Side-chain swaps in a minibinder against RimM

An exposed tryptophan marked one edge of the binding site on ribosome maturation factor RimM from Candidatus Marinimicrobia. It sat in an acidic loop, facing two helices of an 81-residue minibinder. All structures and binding effects described here were computed rather than measured.

Target sequence: MTELERTIIATVRKPHGVKGSLKVTLHGLELADVKELKTLFLKTDSGWQSYELSLVQGTNSDAILTLGGVDSREAVELLRGQDLYADEADLPPLEELEFYIEDLEGCEVADSEGTIFGKVTEILLGNEQDTLVVLSADGIESMFPFVDEWIEEVDIEGRRIIVTPSEIR

Starting binder: QRLFELPRIQIIAVREGDTVYYFFTVGGQRYRFPNRLRGYYDDDDDDDEYYRLPRRGSRYRLREDSDSPLVRAMREAIAAQ

The predicted pose of the binder on its target:
């Protein structure tokens, strides 16, 4: 049975200009990667609506897309807040330090010295540093700077993240 | 390999509203690193560029320390000892 997996790559923020371009927030991809895509998708009640990706402009932090058939400001307003997907097969392979957000959530966090901190509940995106939020079985919340200096291993299949032994709370 | 540059620094994170504060101690000196969260940050632009939390169905890249202002601040504190 062939079922295409699709990955969220952007969220529509607002119209850009009057010709139906979209200002978007990118998720997990750089603009250069998005430029290689040909088709994006929107989830609908009945399945998927596909769109040709005709133009990619801007920067990683200020990305602008033009979709086939979306040619007015009014059309873009109907898409505001919607997530845009790409076929997994059209994306570059996951790299060693890349993960799906949903796969990180629920991982047990421990250090190599045997301390167990709990399970991942959240990843907080910060202006300067992302934060891994971990909740113990006893209800104790720990927060870790989510950066490879303190992350020794992320084992998605084993449902574990190993942090560097230190006094991080 | 960067393993031993920061291994024994005590660091504590405290969330207050839309900011996570990192506190760390180097050489007996306590440092405070404020880190405002996206998704709770509303700029004054009429374009309503409110940043959203990460989507569960999206990819995430673990940041390397060379790109982390927090790691840089901690290394600067060590160098000042």
């Amino acid at each position: 049975m062939t079922e295409l997996e699709r990955t969220i790559i952007a969220t529509v923020r607002k119209p850009h200009g009057v010709k139906g371009s979209l200002k978007v927030t990118l998720h997990g991809l750089e603009l250069a990667d998005v430029k290689e895509l040909k088709t994006l998708f929107l989830k609908t009640d009945s399945g998927w609506q596909s769109y040709e990706l005709s133009l990619v402009q801007g920067t990683n932090s200020d990305a602008i897309l033009t979709l086939g058939g979306v040619d007015s400001r009014e059309a873009v307003e109907l898409l505001r807040g919607q997530d845009l997907y790409a076929d997994e097969a059209d994306l570059p392979p996951l790299e060693e330090l890349e993960f799906y957000i949903e796969d990180l959530e629920g991982c047990e966090v421990a250090d190599s010295e045997g301390t167990i901190f709990g399970k991942v509940t959240e990843i907080l995106l910060g202006n300067e540093q992302d934060t891994l939020v971990v909740l113990s079985a006893d209800g104790i919340e720990s927060m870790f700077p989510f950066v490879d200096e303190w992350i020794e291993e992320v084992d998605i299949e084993g449902r574990r993240i190993i942090v560097t032994p230190s006094e991080i709370r | 390999q960067r393993l031993f540059e920061l291994p024994r620094i005590q660091i504590i994170a405290v969330r207050e509203g839309d900011t996570v504060y990192y506190f760390f101690t180097v050489g007996g000196q306590r440092y405070r690193f404020p880190n405002r969260l996206r998704g709770y940050y509303d700029d004054d632009d009429d374009d309503d560029e409110y940043y959203r939390l990460p989507r569960r169905g999206s990819r995430y890249r673990l940041r390397e320390d060379s790109d982390s202002p927090l790691v840089r601040a901690m290394r600067e504190a060590i160098a000042a000892q």

Every swap was in the binder. Each variant was built on and compared with the reference, the best design up to that point.

(1) The first variant was E5→L + Y60→F + P69→S. Binder E5 grazed target E149, P69 rested on target E128, and Y60 lay among target I101, L104, I123, L125 and F146, hydrogen-bonded to D130. With these swaps introduced, binding was predicted to weaken. L5 made no lasting contact, and S69 added a hydrogen bond to target E128. F60 kept the hydrophobic packing but could not bond to target D130, a plausible cost for a carboxylate beside a nonpolar pocket.

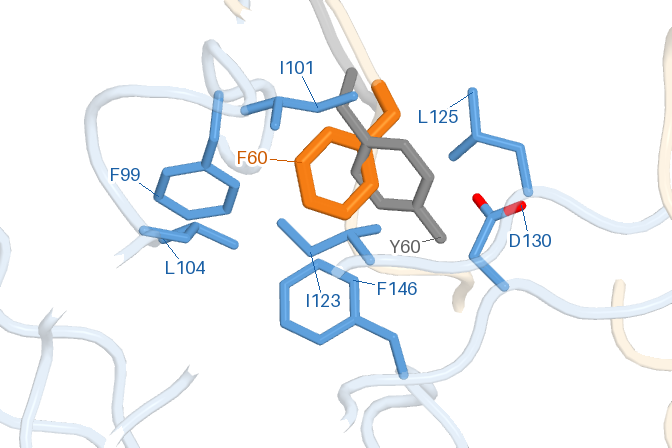
Binder Y60→F with target F99, I101, L104, I123, L125, D130 and F146; the old side chain is gray, the new one orange and the target's residues blue. Dashes in these pictures mark polar contacts in a single prediction; a bond that most other predictions lack is treated as absent in the text.

(2) In P7→S + I12→T + A13→I, binder P7 had brushed target P165 and S166, I12 had no steady partner, and A13 touched target M143. Binding was expected to increase, and this variant became the reference. S7 packed against target W150 and T164, while T12 stayed off the target. I13 extended across target M143, F144 and P145. Fuller coverage of that hydrophobic strand may have helped, although no swap was tested alone.

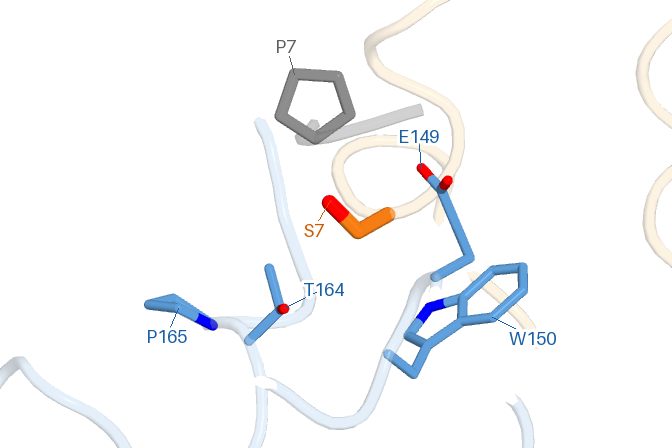
Binder P7→S with target E149, W150, T164 and P165.

(3) Next came Y22→L + L37→F + E49→R + S58→L. Binder Y22 packed on target Q129 and P145 and hydrogen-bonded to T131. L37 touched target L124, E49 was free, and S58 lay against target I8 and H27. The combination was predicted to strongly disfavor complex formation. L22 only grazed target T131, and neither F37 nor R49 held a contact. L58 kept its backbone bond to target I101 but left I8. Losing the tyrosine's reach and hydroxyl, and enlarging position 58, were both possible causes.

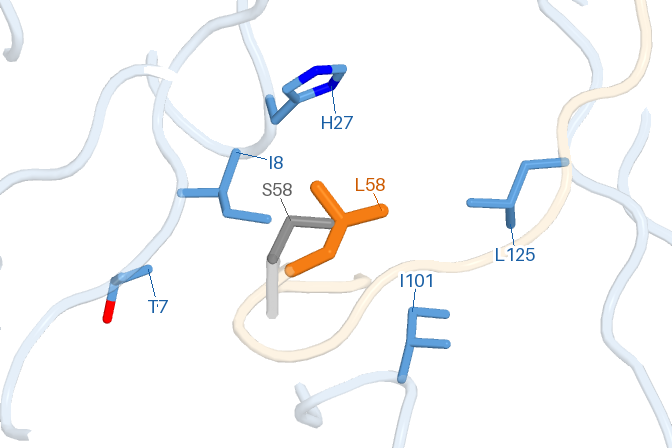
Binder S58→L with target T7, I8, H27, I101 and L125.

(4) S7→L + Y22→T + Y51→H + R55→N altered four contacting residues. Binder S7 touched target W150 and T164, Y22 met Q129, T131 and P145, Y51 lay on T11 and R13, and R55 formed a salt bridge with D83. The modeled variant bound less tightly than the reference. L7, T22 and H51 all disengaged, while N55 shifted to target I101 and I123. The loss of two aromatic contacts and a charge pair probably outweighed what was gained.

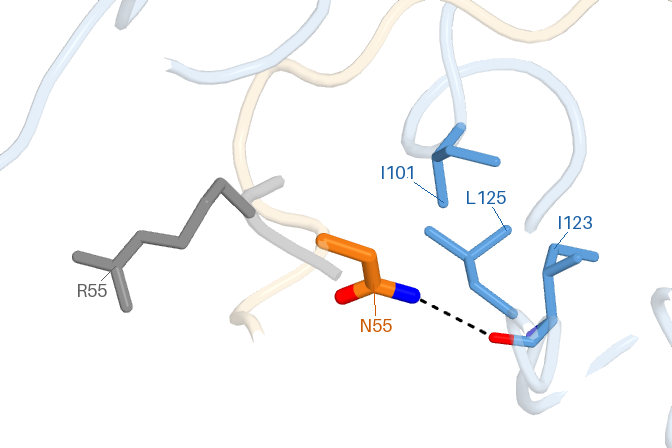
Binder R55→N with target I101, I123 and L125, the old binder laid onto the new pose.

(5) In D47→E + E49→R + S58→A, binder D47 had paired with target R80, E49 had no partner, and S58 touched target I8 and H27. As modeled, the swaps appeared to leave binding unaffected, and the reference was kept. E47 lost the salt bridge and R49 only skimmed target R80. A58 retained target H27 and the backbone bond to I101. Neither the R80 pairing nor the serine hydroxyl therefore seemed essential.

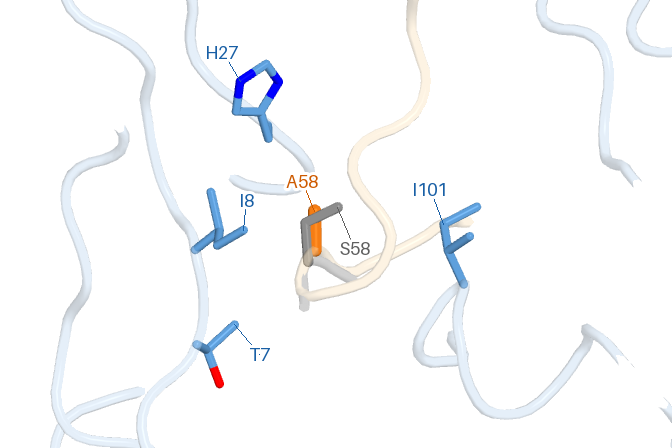
Binder S58→A with target T7, I8, H27 and I101.

(6) S7→Y + R38→Q + R55→V + E64→W followed. Binder S7 contacted target W150 and T164, R38 ran along L125 to N127, R55 paired with D83, and E64 touched L97. Introducing the set was predicted to weaken binding. The pose shifted, and W64 spread over target L97, F99, F146 and their neighbors. Q38 kept its backbone bond, but Y7 disengaged, V55 lost the salt bridge, and binder L6 left target W150. The large new aromatic contact apparently did not compensate.

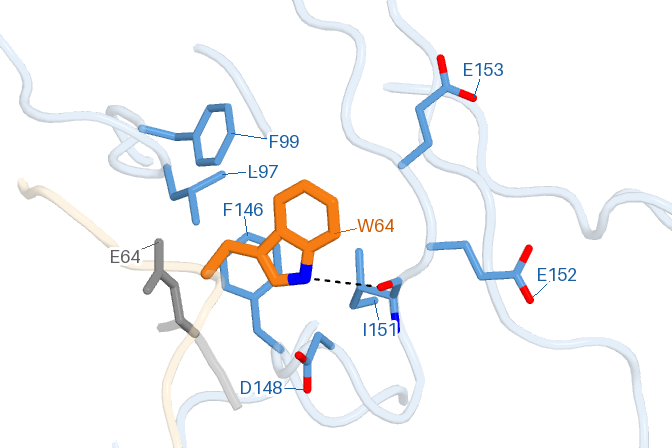
Binder E64→W with target L97, F99, F146, D148, I151, E152 and E153, the old binder laid onto the new pose.

(7) R36→N + R38→M + R59→K replaced three arginines. Binder R36 and R38 made backbone bonds to target N127 and L125, respectively. R59 packed on target L91, L94 and Y100 and hydrogen-bonded to Y100 and the P92 backbone. Binding was expected to decrease. N36 and M38 lost their contacts, and binder N35 lost its bonds to target E128 and Q129. K59 paired with target E98 but made neither original hydrogen bond, suggesting that charge alone could not replace the guanidinium group.

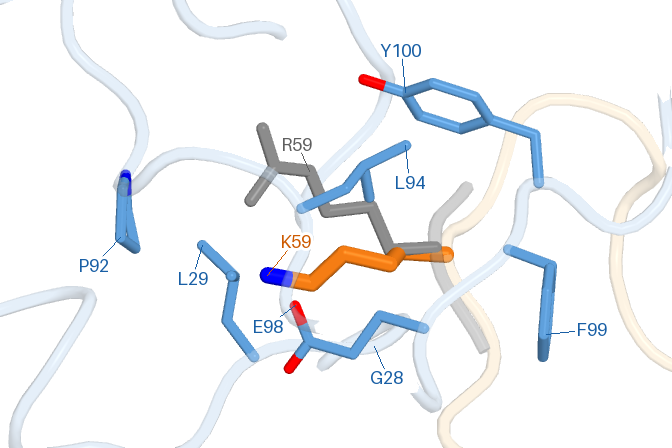
Binder R59→K with target G28, L29, P92, L94, E98, F99 and Y100.

(8) In F33→L + D48→P + R59→I + L70→F, binder F33 had touched target E128, D48 was free, R59 bonded to target P92 and Y100, and L70 lay on Q129 and P145. The model indicated that these swaps likely disfavored complex formation. L33 kept its contact, P48 made none, and F70 also reached target W150. I59 packed on target L94 and Y100 without the hydrogen bonds, again consistent with a preference for arginine there.

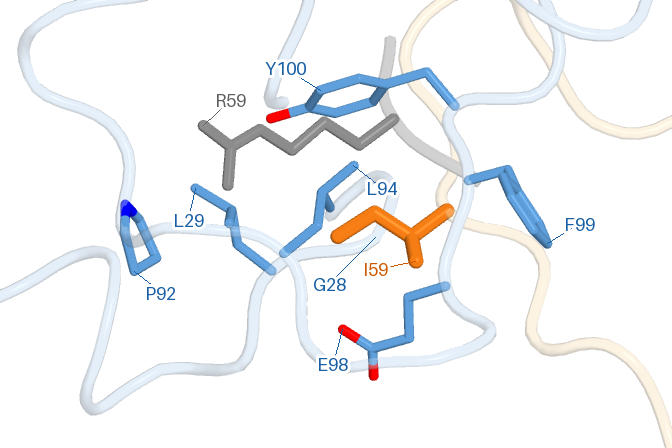
Binder R59→I with target G28, L29, P92, L94, E98, F99 and Y100.

(9) L6→F + E49→L + Y60→F revisited the hydrophobic pocket. Binder L6 touched target E149 and W150, E49 had no partner, and Y60 bonded to target D130. The variant was predicted to bind far less tightly. F6 kept the packing but lost a backbone bond to target E149, L49 stayed free, and binder R56 lost its salt bridge to target E105. F60 again lacked the D130 bond, a likely contributor, although that alone did not explain the larger drop than in variant 1.

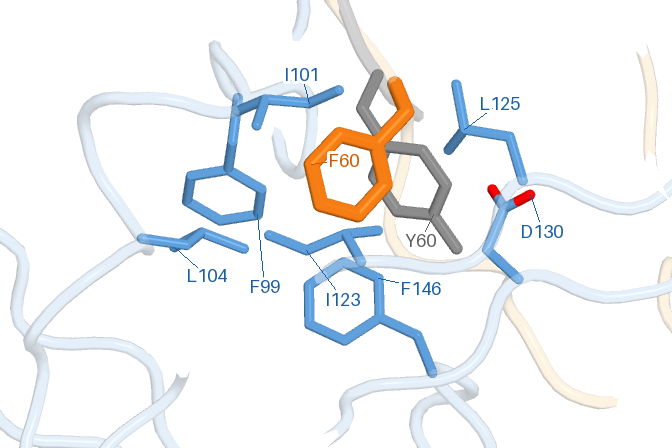
Binder Y60→F with target F99, I101, L104, I123, L125, D130 and F146.

(10) S7→A + Q10→Y + R36→P + S58→F came next. Binder S7 met target W150 and T164, Q10 touched E167, R36 bonded to the N127 backbone, and S58 lay on I8 and H27. In the model, the combination appeared to impair binding. A7 disengaged, binder L6 left target W150, Y10 only grazed target I168, and P36 kept its backbone bond. F58, like L58, touched target H27 and I101 but not I8. With alanine tolerated, the pattern suggested that position 58 suited small residues.

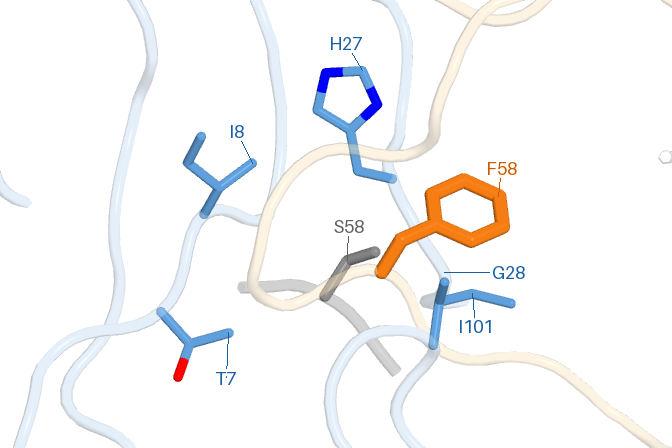
Binder S58→F with target T7, I8, H27, G28 and I101.

(11) In V20→Y + L70→M + M74→Y, binder V20 had skimmed target L124 and T131, L70 touched Q129 and P145, and M74 rested on W150. With these swaps in place, predicted binding weakened. Y20 gained target L124 and M143, and both M70 and Y74 touched W150. However, binder L6 lost target E149 and W150, and S7 lost T164. Added bulk near the tryptophan may have displaced the binder's first helix.

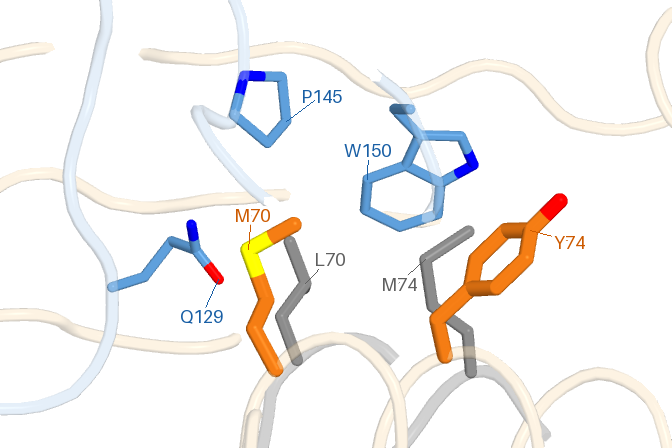
Binder L70→M + M74→Y with target Q129, P145 and W150.

(12) N35→S + L62→M + E64→R + D65→A changed a strand and a loop. Binder N35 bonded to the backbone of target E128 and Q129, L62 packed among L97, F146, V147 and I151, E64 touched L97, and D65 sat near D148 and E149. Binding was expected to increase, and the variant became the reference. S35 added a bond to target N127, M62 also reached D148, R64 stayed on L97, and the A65 backbone bonded to D148. Removing two negative charges near an acidic loop probably eased repulsion, though the individual effects were not separated.

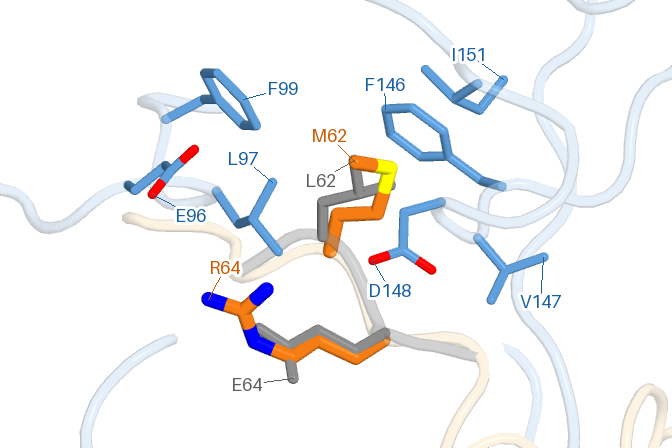
Binder L62→M + E64→R with target E96, L97, F99, F146, V147, D148 and I151.

(13) L3→R + P34→A + L53→R involved peripheral residues. Binder L3 was free, P34 grazed target E128, and L53 brushed H27 and L125. The swaps likely left predicted complex formation unaffected, so the reference stood. R3 and A34 behaved like their predecessors, while R53 formed a salt bridge with target E122. Exposed charge pairs often yield little because both partners must shed water, which may have applied here.

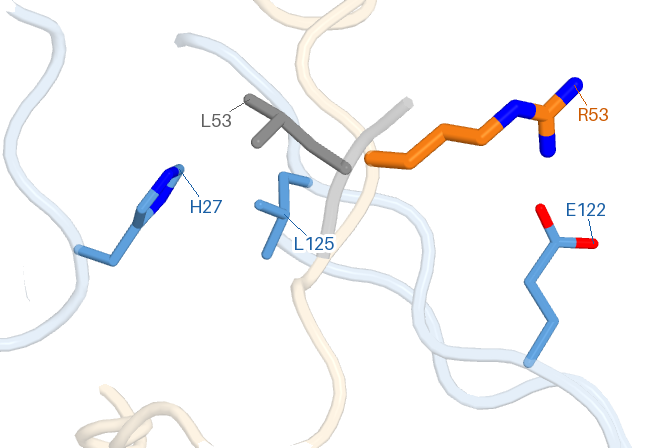
Binder L53→R with target H27, E122 and L125.

(14) In R52→V + L53→R + R63→M, binder R52 had no steady partner, L53 skimmed target H27 and L125, and R63 made a backbone bond to target D148. The variant was predicted to bind about as tightly as the reference and was not carried forward. V52 gained target T25 and L125, and R53 again paired with E122, but binder D47 lost target R80 and Y51 lost T11. M63 preserved the backbone bond, which evidently did not require arginine.

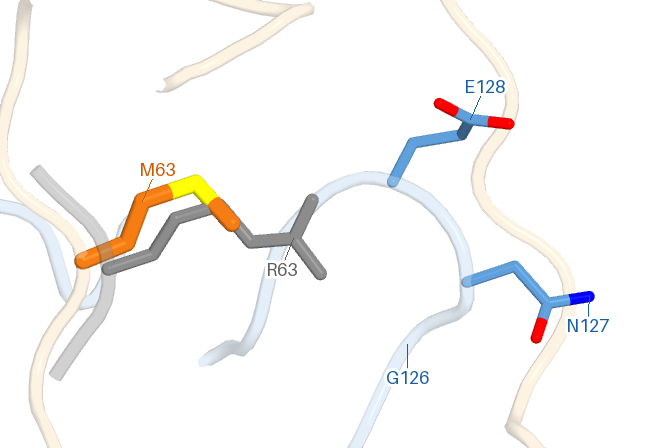
Binder R63→M with target G126, N127 and E128.

(15) R38→Y + D45→A + Y51→R + S68→E altered several polar contacts. Binder R38 paired with target D130, D45 paired with R13, and S68 bonded to Q129. Y51 packed on target T11, R13 and G81 and bonded to the V12 and R13 backbone. As modeled, the set appeared to impair binding severely. Y38 kept its backbone bond but lost the salt bridge, A45 disengaged, R51 only grazed target T25, and E68 moved to V147. Losing both partners of target R13 may have been especially costly.

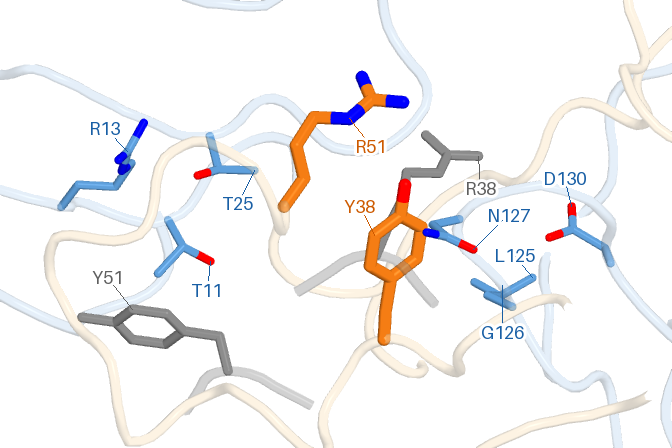
Binder R38→Y + Y51→R with target T11, R13, T25, L125, G126, N127 and D130.

(16) In S35→R + R38→M + G57→Q + V71→L, binder S35 and R38 had gripped the target loop from L125 to D130, G57 bonded to the I8 backbone, and V71 touched W150. With these swaps introduced, binding was predicted to stay about the same, and the reference was retained. R35 and M38 both disengaged, while Q57 added packing on target I8, L71 reached E149, and binder R15 paired with target E141. The contacts did not clearly explain the tie, which argued against either position 35 or 38 being indispensable.

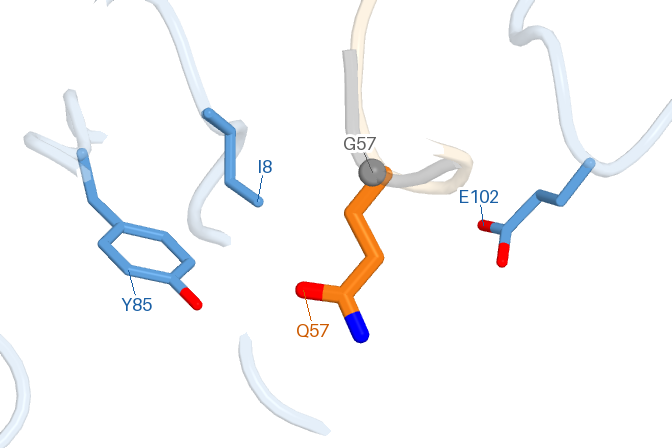
Binder G57→Q with target I8, Y85 and E102.

The best design overall was variant 12, predicted to bind better than the start through a confidently modeled interface. It carried P7→S + I12→T + A13→I + N35→S + L62→M + E64→R + D65→A.

Final binder: QRLFELSRIQITIVREGDTVYYFFTVGGQRYRFPSRLRGYYDDDDDDDEYYRLPRRGSRYRMRRASDSPLVRAMREAIAAQ

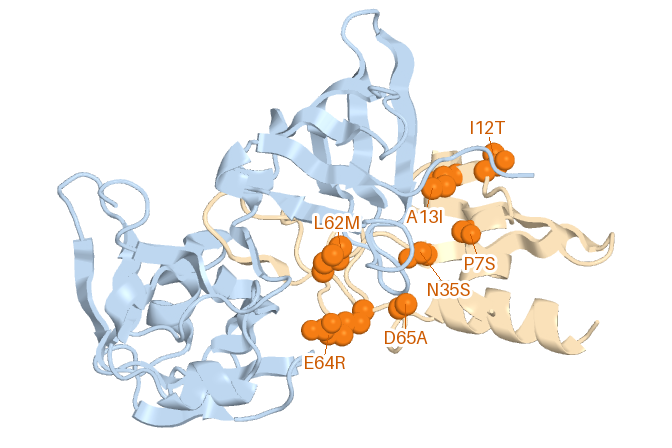
The whole final complex, with the target pale blue, the binder pale orange and the side chains that differ from the start as orange spheres.

Because swaps always came in groups, the preferences at single positions remained inferences. The predictions favored a binder whose residues 58 to 62 made backbone bonds to target I101, F99 and L97. That segment did best with a small residue at 58, arginine at 59 for target P92 and Y100, tyrosine at 60 to fill the hydrophobic pocket and bond to D130, and methionine or leucine at 62.

Around that core, the predictions favored binder Y22 against target T131 and P145, Y51 against R13, R55 paired with D83, and isoleucine at 13 over M143 to P145. Target W150 suited aliphatic partners such as binder V71 and M74. Serine fared best at binder position 7, although it held no steady contact in the final model. The features to avoid were acidic residues near target D148 and E149, bulk at binder position 58 or around target W150, and swaps that gave up the hydrogen bonds of binder Y22, Y51, R59 or Y60.